A glutamate on one helix of a bacterial nucleotidyltransferase lies amid a patch of arginines, alanines and leucines, bordered by loops. This patch is the target site for a nanobody, whose residues are numbered sequentially along the chain. All structures and outcomes here are computed predictions, and real binding may differ.

Target: MNRRDVLSEIRNLKLPAGEYIVVGGAALAARGIRDTDDIDIVVTQSLFAELERAGWALKIRPNGKPGLHRGRVEAYLDVNCGDFERSTPWLLAHAELVDEIPVIDLETLARFKAGYGREKDVQDLRLIAKHLLMKDAAGEGAA

Starting nanobody: DVQLQASGGGSVQAGGSLRLSCVASQNLSINYLEGWYRQVPGSQRERVALIIGDFTESAGSVEGRFTISRDNAKNSIYLQMNNLKPEDSAVYYCRASDDEVYWGQGTQVTVSS

In silico complex, binder last:
């Protein structure tokens, strides 16, 4: 899924404003940095319950926390799985709009990936760093 | 609240080297994204290097001539600047961020031809 695929799929979900934020590889894809295989979102407790009632499949993550699945979309209450943590209300309040879609900012995403420390996360850190260091970038990337 | 103190600027001839230092008032950890920026009068600050955790990267404009590093025992980040060019002349600022963004006061680098 490229930028267009990710943004289109999220729009088609018609999720309520202020209740979700795009994270992980989908946040990179939304900015055209790399493609992604799935779409990870962090959601409020209220939206999580609503999605479960709407028939999204419940799966327990390896860390014991619940997640919801529908197609390529995965919804979580948080992504606090490594050495860096941020509350879901904080993420929602600091979301950046990418074509009106709320997306985690690249500095915060980089901190999560540094905290996870997996090989895939290090490769993403390199991509994020190149984006943040582009000549016209001012901490959010040039359009 | 983090306070940052930048130092190590000065005048050098083209091709020379300088090492900038930035001392923080508290330990810098994986929770902080740190960097060095530079600014010439009338322009916006340009990010020239960043560090987060053990990961470091430098801007293409400095083509691997600048290296950022951290010494946690000294609460310090550094910018090693090699093969300096006149266009590297600027005020250099260190930056650290967590929930908030913190800036050093800046240190002047002047490279003469």
């Amino acid at each position: 899924m490229n930028r267009r695929d990710v943004l289109s799929e999220i729009r088609n979900l018609k999720l309520p404003a202020g209740e979700y934020i795009v994270v992980g590889g989908a946040a990179l894809a939304a900015r055209g940095i790399r493609d992604t295989d799935d779409i990870d979102i962090v959601v409020t407790q209220s939206l999580f319950a609503e999605l479960e009632r709407a028939g999204w499949a419940l799966k327990i993550r390896p860390n014991g926390k619940p997640g919801l699945h529908r197609g390529r979309v995965e919804a979580y209450l948080d992504v606090n799985c490594g050495d860096f943590e941020r509350s879901t209300p904080w993420l929602l309040a600091h979301a950046e709009l990418v074509d009106e879609i709320p997306v985690i900012d690249l500095e915060t995403l980089a901190r999560f990936k540094a905290g996870y420390g997996r090989e895939k996360d290090v490769q993403d850190l390199r991509l994020i760093a190149k984006h943040l260091l582009m000549k016209d970038a001012a901490g959010e990337g040039a359009a | 609240d983090v306070q940052l103190q930048a130092s190590g600027g000065g005048s050098v001839q083209a091709g020379g080297s300088l090492r900038l230092s930035c001392v923080a008032s508290q330990n810098l950890s994986i929770n902080y994204l740190e960097g060095w920026y530079r600014q010439v009068p009338g322009s916006q600050r340009e990010r020239v290097a960043l560090i987060i955790g053990d990961f470091t990267e430098s801007a293409g404009s400095v083509e691997g001539r600048f290296t950022i590093s951290r010494d946690n025992a000294k609460n310090s980040i550094y910018l090693q600047m090699n093969n300096l060019k006149p266009e590297d002349s600027a005020v250099y600022y260190c930056r650290a961020s967590d929930d908030e963004v913190y800036w050093g006061q800046g240190t002047q680098v002047t490279v003469s031809s």

The first design puts valine in place of Phe55, a CDR2 residue resting on the target's Leu125, Arg126 and Ala129. With this mutation, the nanobody is predicted to bind more strongly. Valine keeps the contacts with Leu125 and Arg126, suggesting that a compact hydrophobic group suits this helix surface. The design becomes the current lead.

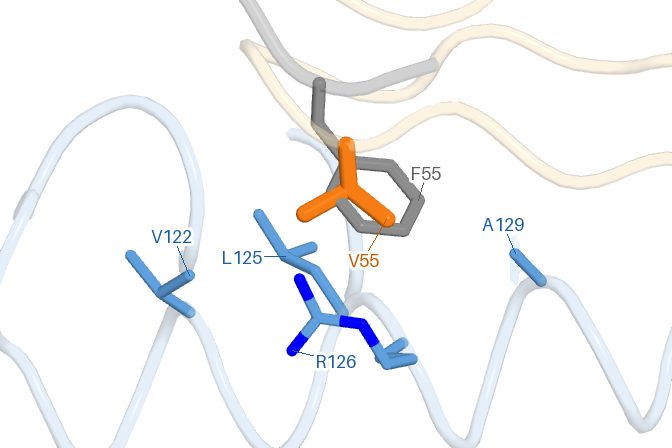
Valine in place of Phe55 near the target's Leu125, Arg126 and Ala129, with the old side chain gray, the new one orange and target residues blue. These views use one predicted model apiece and draw its polar contacts as dashes; only those that persist from model to model count as bonds in the text.

In CDR3, phenylalanine goes in place of Ser97, which only grazes the target's Glu107 and Arg111. When it is introduced, predicted binding improves. The ring lies against both residues, probably covering nonpolar parts of their side chains that serine cannot reach. The nanobody's Asn31 also gains a hydrogen bond to the target's Asp83. This mutation joins Val55 in the current lead.

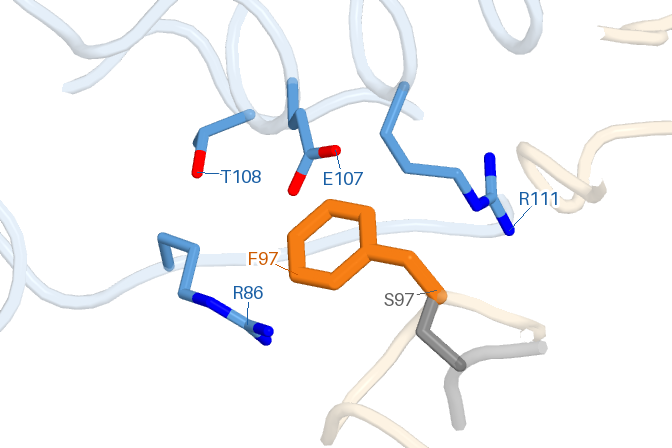
Phenylalanine in place of Ser97, beside the target's Glu107, Thr108 and Arg111.

Next comes phenylalanine in place of Arg95, the CDR3 residue that forms a salt bridge with the target's Glu107. Predicted binding is far worse than that of the current lead. The ring merely brushes the target's Glu140, and the nanobody shifts position, suggesting that the charge pair helps to locate it.

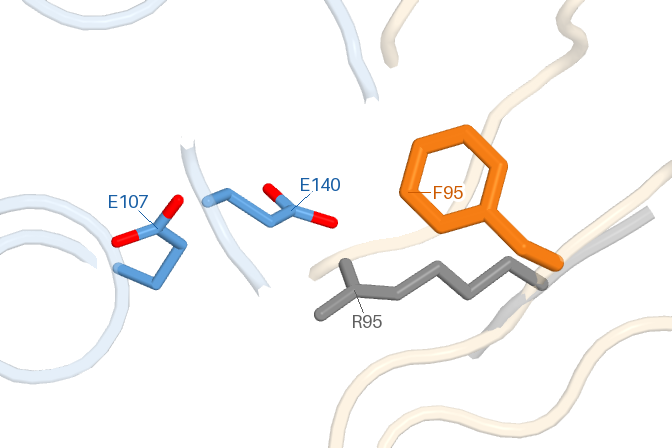
Phenylalanine in place of Arg95, with the target's Glu107 and Glu140.

Another design has tyrosine in place of Leu50 and arginine in place of Asp98. Leu50, in CDR2, lies against the target's Ala129, Leu132 and Leu133, while Asp98, in CDR3, hardly reaches Phe84, Arg86 and Arg111. The prediction places this pair below the current lead. Tyrosine keeps leucine's partners, and Arg98 makes a backbone hydrogen bond to the target's Arg86. A positive charge among target arginines may be unfavorable, but either mutation could be responsible.

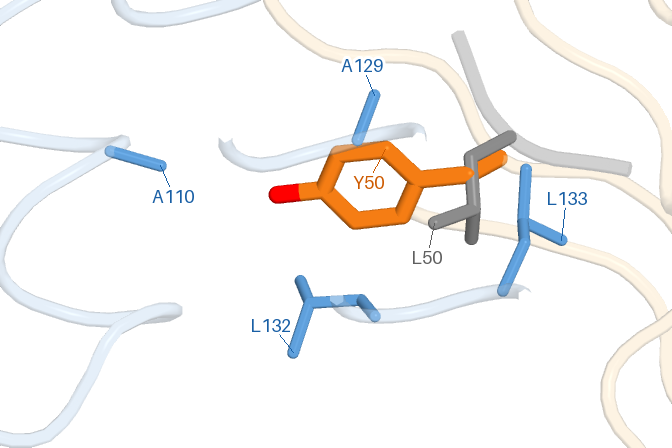
Tyrosine in place of Leu50, near the target's Ala129, Leu132 and Leu133.

Glutamine is then tried in place of Val55, which sits on the target's Leu125 and Arg126. Once it is introduced, the modelled interaction weakens greatly. Glutamine hydrogen-bonds to Arg126 but loses Leu125. Both phenylalanine and valine touch that leucine, so nonpolar contact seems worth more here than a hydrogen bond.

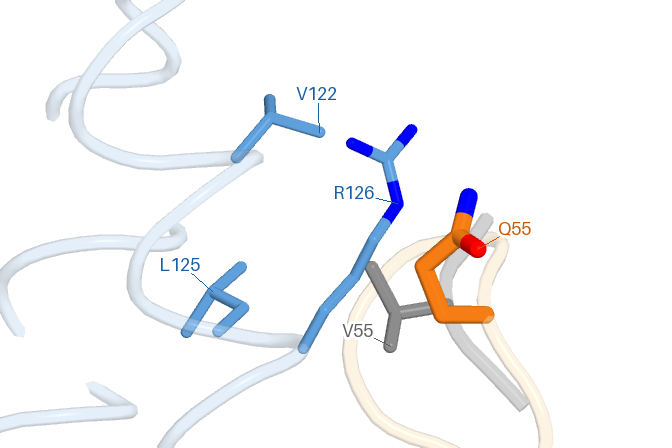
Glutamine in place of Val55, with the target's Val122, Leu125 and Arg126.

In CDR1, isoleucine goes in place of Asn31, which hydrogen-bonds to the target's Asp83 and touches Ala114. So altered, the nanobody is expected to bind less strongly. Isoleucine finds no lasting partner, and its side chain has no way to replace the amide's hydrogen bond.

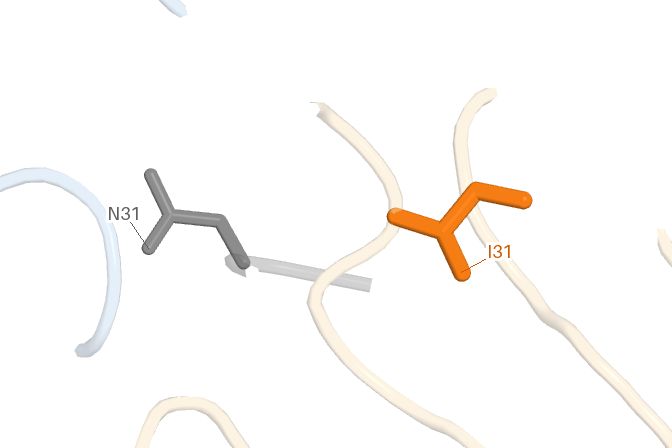
Isoleucine in place of Asn31, with the old binder laid onto the new pose and no target residue close enough to draw.

Isoleucine in place of Arg95 changes the nanobody's salt-bridge partner for the target's Glu107. When this mutation enters the current lead, predicted binding falls sharply. Isoleucine makes no stable contact. Aromatic and aliphatic replacements fare alike, pointing to the missing charge as the likely cause.

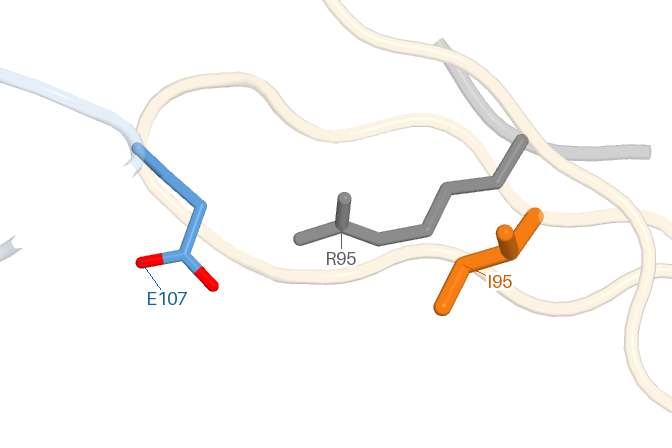
Isoleucine in place of Arg95, with the target's Glu107.

The next design combines glutamate in place of Tyr32 with tyrosine in place of Phe97. Tyr32, in CDR1, just skims the target's Arg111, while Phe97 covers Glu107 and Arg111. Computed binding is worse than that of the current lead. Glu32 touches the target's Ala114, and Tyr97 stays on Arg111, adding a backbone hydrogen bond, but leaves Glu107. That lost packing may matter, although the two mutations cannot be judged separately.

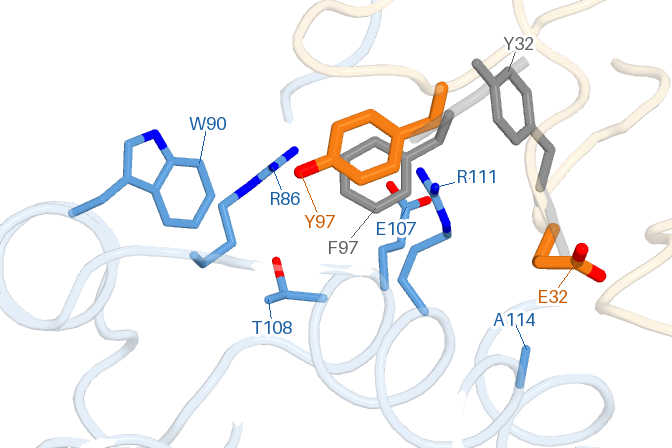
Tyrosine in place of Phe97 and glutamate in place of Tyr32, near the target's Glu107, Arg111 and Ala114.

Glutamate is now put in place of both Arg95, which pairs with the target's Glu107, and Asp98, which skirts Phe84, Arg86 and Arg111. The prediction puts this design far below the current lead. Glu98 gains a salt bridge to the target's Arg111, but Glu95 has no regular partner. The other Arg95 replacements suggest that losing the arginine is explanation enough.

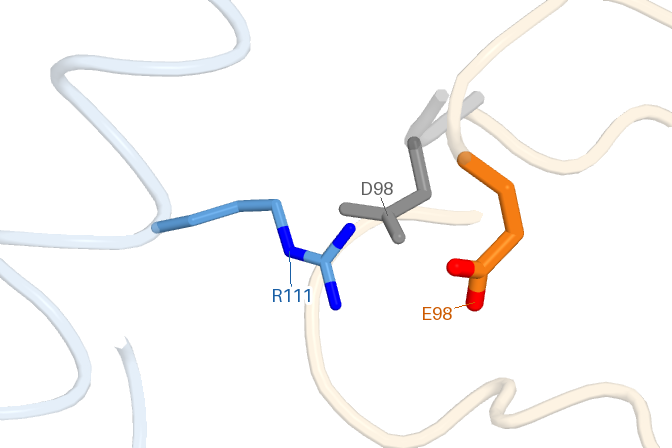
Glutamate in place of Asp98 beside the target's Arg111, with the old binder laid onto the new pose.

A further design has arginine in place of Asp54 and glycine in place of Asp99. Asp54, in CDR2, makes no consistent contact, whereas Asp99, in CDR3, holds the target's Arg86 through a salt bridge and a backbone hydrogen bond. Once both are introduced, the predicted interaction strengthens. Arg54 reaches the target's Val122. Gly99 makes little contact, but neighboring Asp98 settles against the target's Phe84, perhaps because glycine frees the loop. Neither mutation can be credited alone, and both pass into the current lead.

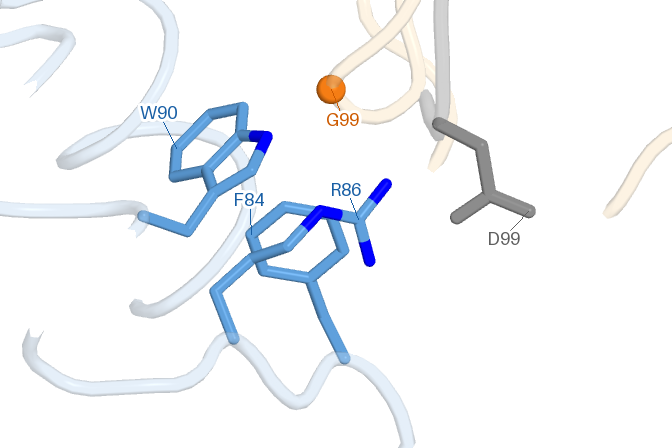
Glycine in place of Asp99, near the target's Phe84, Arg86 and Trp90.

Asparagine is tried in place of Phe97, whose ring now rests on the target's Glu107 and Thr108. With this mutation, the nanobody is expected to bind much less strongly. Asparagine hydrogen-bonds to Glu107 and makes a backbone hydrogen bond to the target's Arg111. As with the original serine, a small polar group seems a poor substitute for the ring's broad surface.

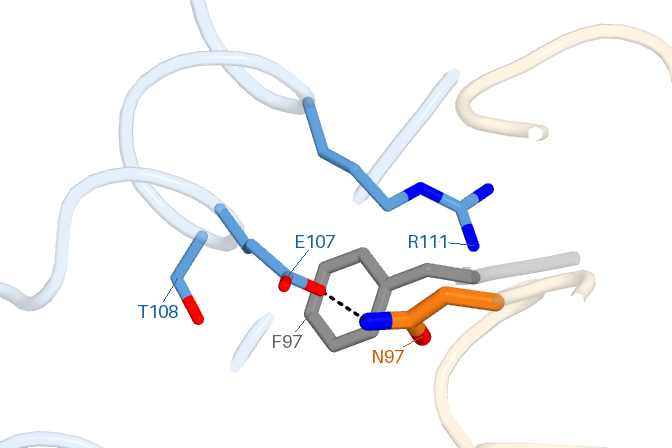
Asparagine in place of Phe97, with the target's Glu107, Thr108 and Arg111.

Alanine in place of Ser29 is paired with asparagine in place of Asp98. Ser29, in CDR1, lightly touches the target's Asp83 and Arg111. Asp98 by now lies on Phe84, makes a backbone hydrogen bond to Arg86 and forms a salt bridge with Arg111. When the pair is introduced, predicted binding weakens. Ala29 has no steady partner, and Asn98 keeps aspartate's contacts but reduces the salt bridge to a hydrogen bond. The lost charge is a plausible cause, though not an isolated one.

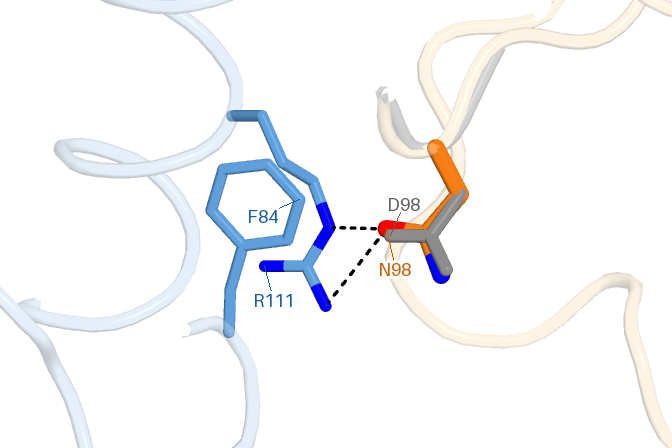
Asparagine in place of Asp98, beside the target's Phe84 and Arg111.

Alanine in place of Asp98, alone, changes the same link to the target's Phe84, Arg86 and Arg111. Modelled binding is far worse than that of the current lead. Of those contacts, only the backbone hydrogen bond to Arg86 survives. The aspartate side chain therefore appears to contribute through its charge, its packing or both.

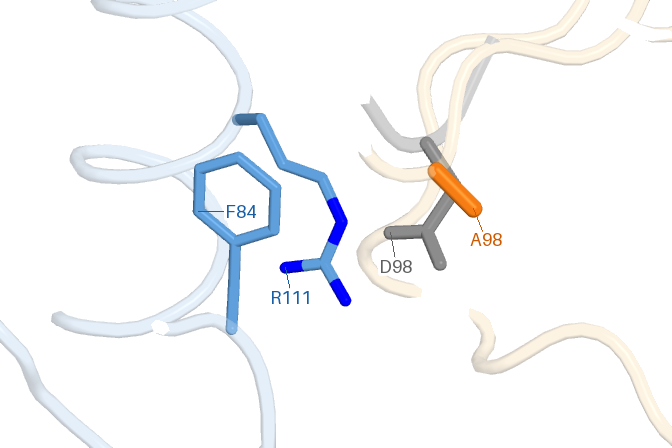
Alanine in place of Asp98, with the target's Phe84 and Arg111.

In CDR2, aspartate goes in place of Glu57, which stretches along the target's Arg126, Ala129 and Lys130 and forms a salt bridge with Arg126. The prediction ranks this design far below the current lead. Aspartate loses these partners and touches the target's Leu133 instead. The charge is unchanged, so the side chain, one methylene shorter, probably lacks the reach.

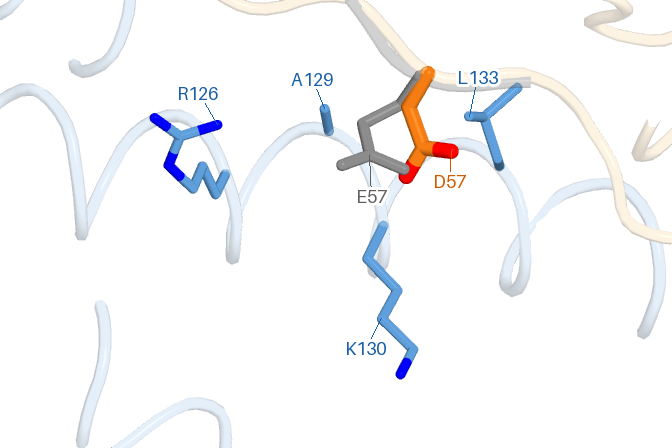
Aspartate in place of Glu57, near the target's Arg126, Ala129, Lys130 and Leu133.

Histidine in place of Leu50 accompanies asparagine in place of Arg95. The leucine covers the target's Ala129, Leu132 and Leu133, and the arginine now pairs with both Glu107 and Glu140. Once these mutations are introduced, the predicted interaction weakens greatly. The nanobody cannot be placed reliably, so no new contacts can be described. The result fits the other Arg95 replacements and says little about histidine.

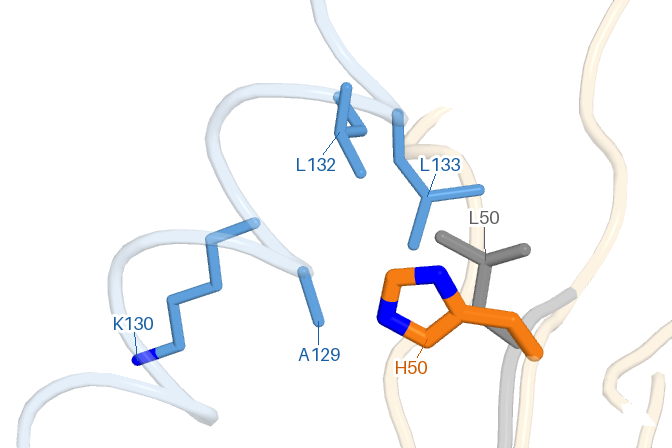
Histidine in place of Leu50 near the target's Ala129, Leu132 and Leu133, with the variant laid onto the earlier design's pose.

Tyrosine in place of Asn31 is combined with leucine in place of Ile52. Asn31 hydrogen-bonds to the target's Asp83 and contacts Arg111 and Ala114, while Ile52, in CDR2, touches Ala110, Ala114 and Leu125. With both mutations, the nanobody is predicted to bind less strongly. Tyr31 spreads over the target's Asp83, Arg111, Ala114 and Gly115 but, like isoleucine, lacks the hydrogen bond to Asp83. Leu52 trades the target's Ala110 and Ala114 for Ile128 and Ala129. Either change could account for the decline.

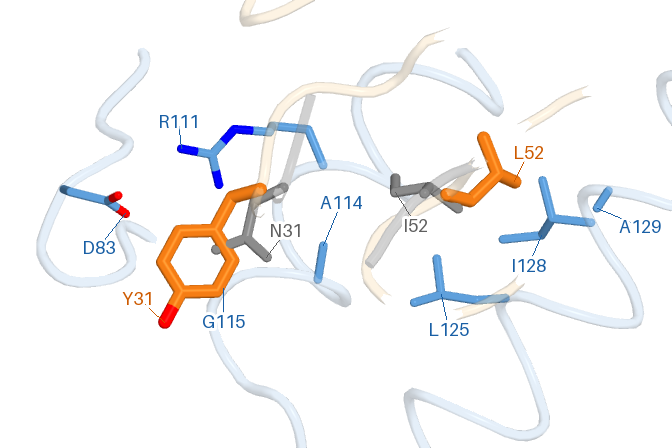
Tyrosine in place of Asn31 and leucine in place of Ile52, near the target's Asp83, Arg111, Ala114, Leu125 and Ala129.

The best design overall is thus the lead carrying Arg54, Val55, Phe97 and Gly99. Its interface is modelled with confidence, and its predicted binding is far better than that of the starting nanobody.

Final nanobody: DVQLQASGGGSVQAGGSLRLSCVASQNLSINYLEGWYRQVPGSQRERVALIIGRVTESAGSVEGRFTISRDNAKNSIYLQMNNLKPEDSAVYYCRAFDGEVYWGQGTQVTVSS

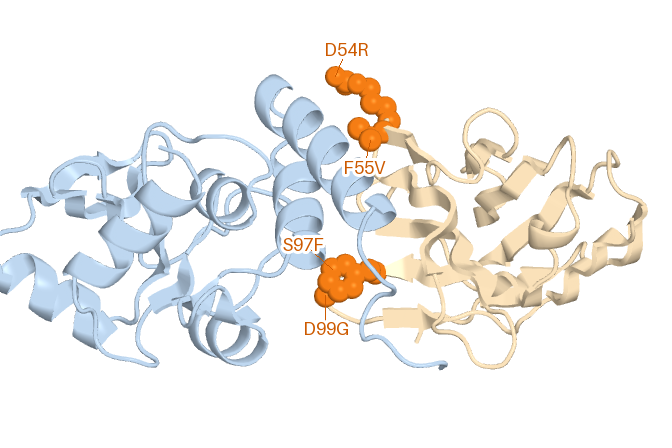
The final complex, with the target pale blue, the binder pale orange and side chains that differ from the start as orange spheres.

Against this target, the predictions favor well-placed charges: arginine at nanobody position 95 for the target's Glu107 and Glu140, aspartate at 98 for its Arg111, and the full length of glutamate at 57 for its Arg126. They favor phenylalanine at 97 over the target's Glu107 and Thr108, and a compact hydrophobic residue at 55 against its Leu125. Asparagine at 31 appears useful for bonding to the target's Asp83. Leu50 and Ile52 cover nonpolar helix surface and Arg54 and Gly99 help as a pair, but none of these is tested alone. The predictions argue against removing or reversing the charge at 95, trimming the acids at 57 and 98, or exchanging the packing at 55 and 97 for polar amides, even when those add hydrogen bonds.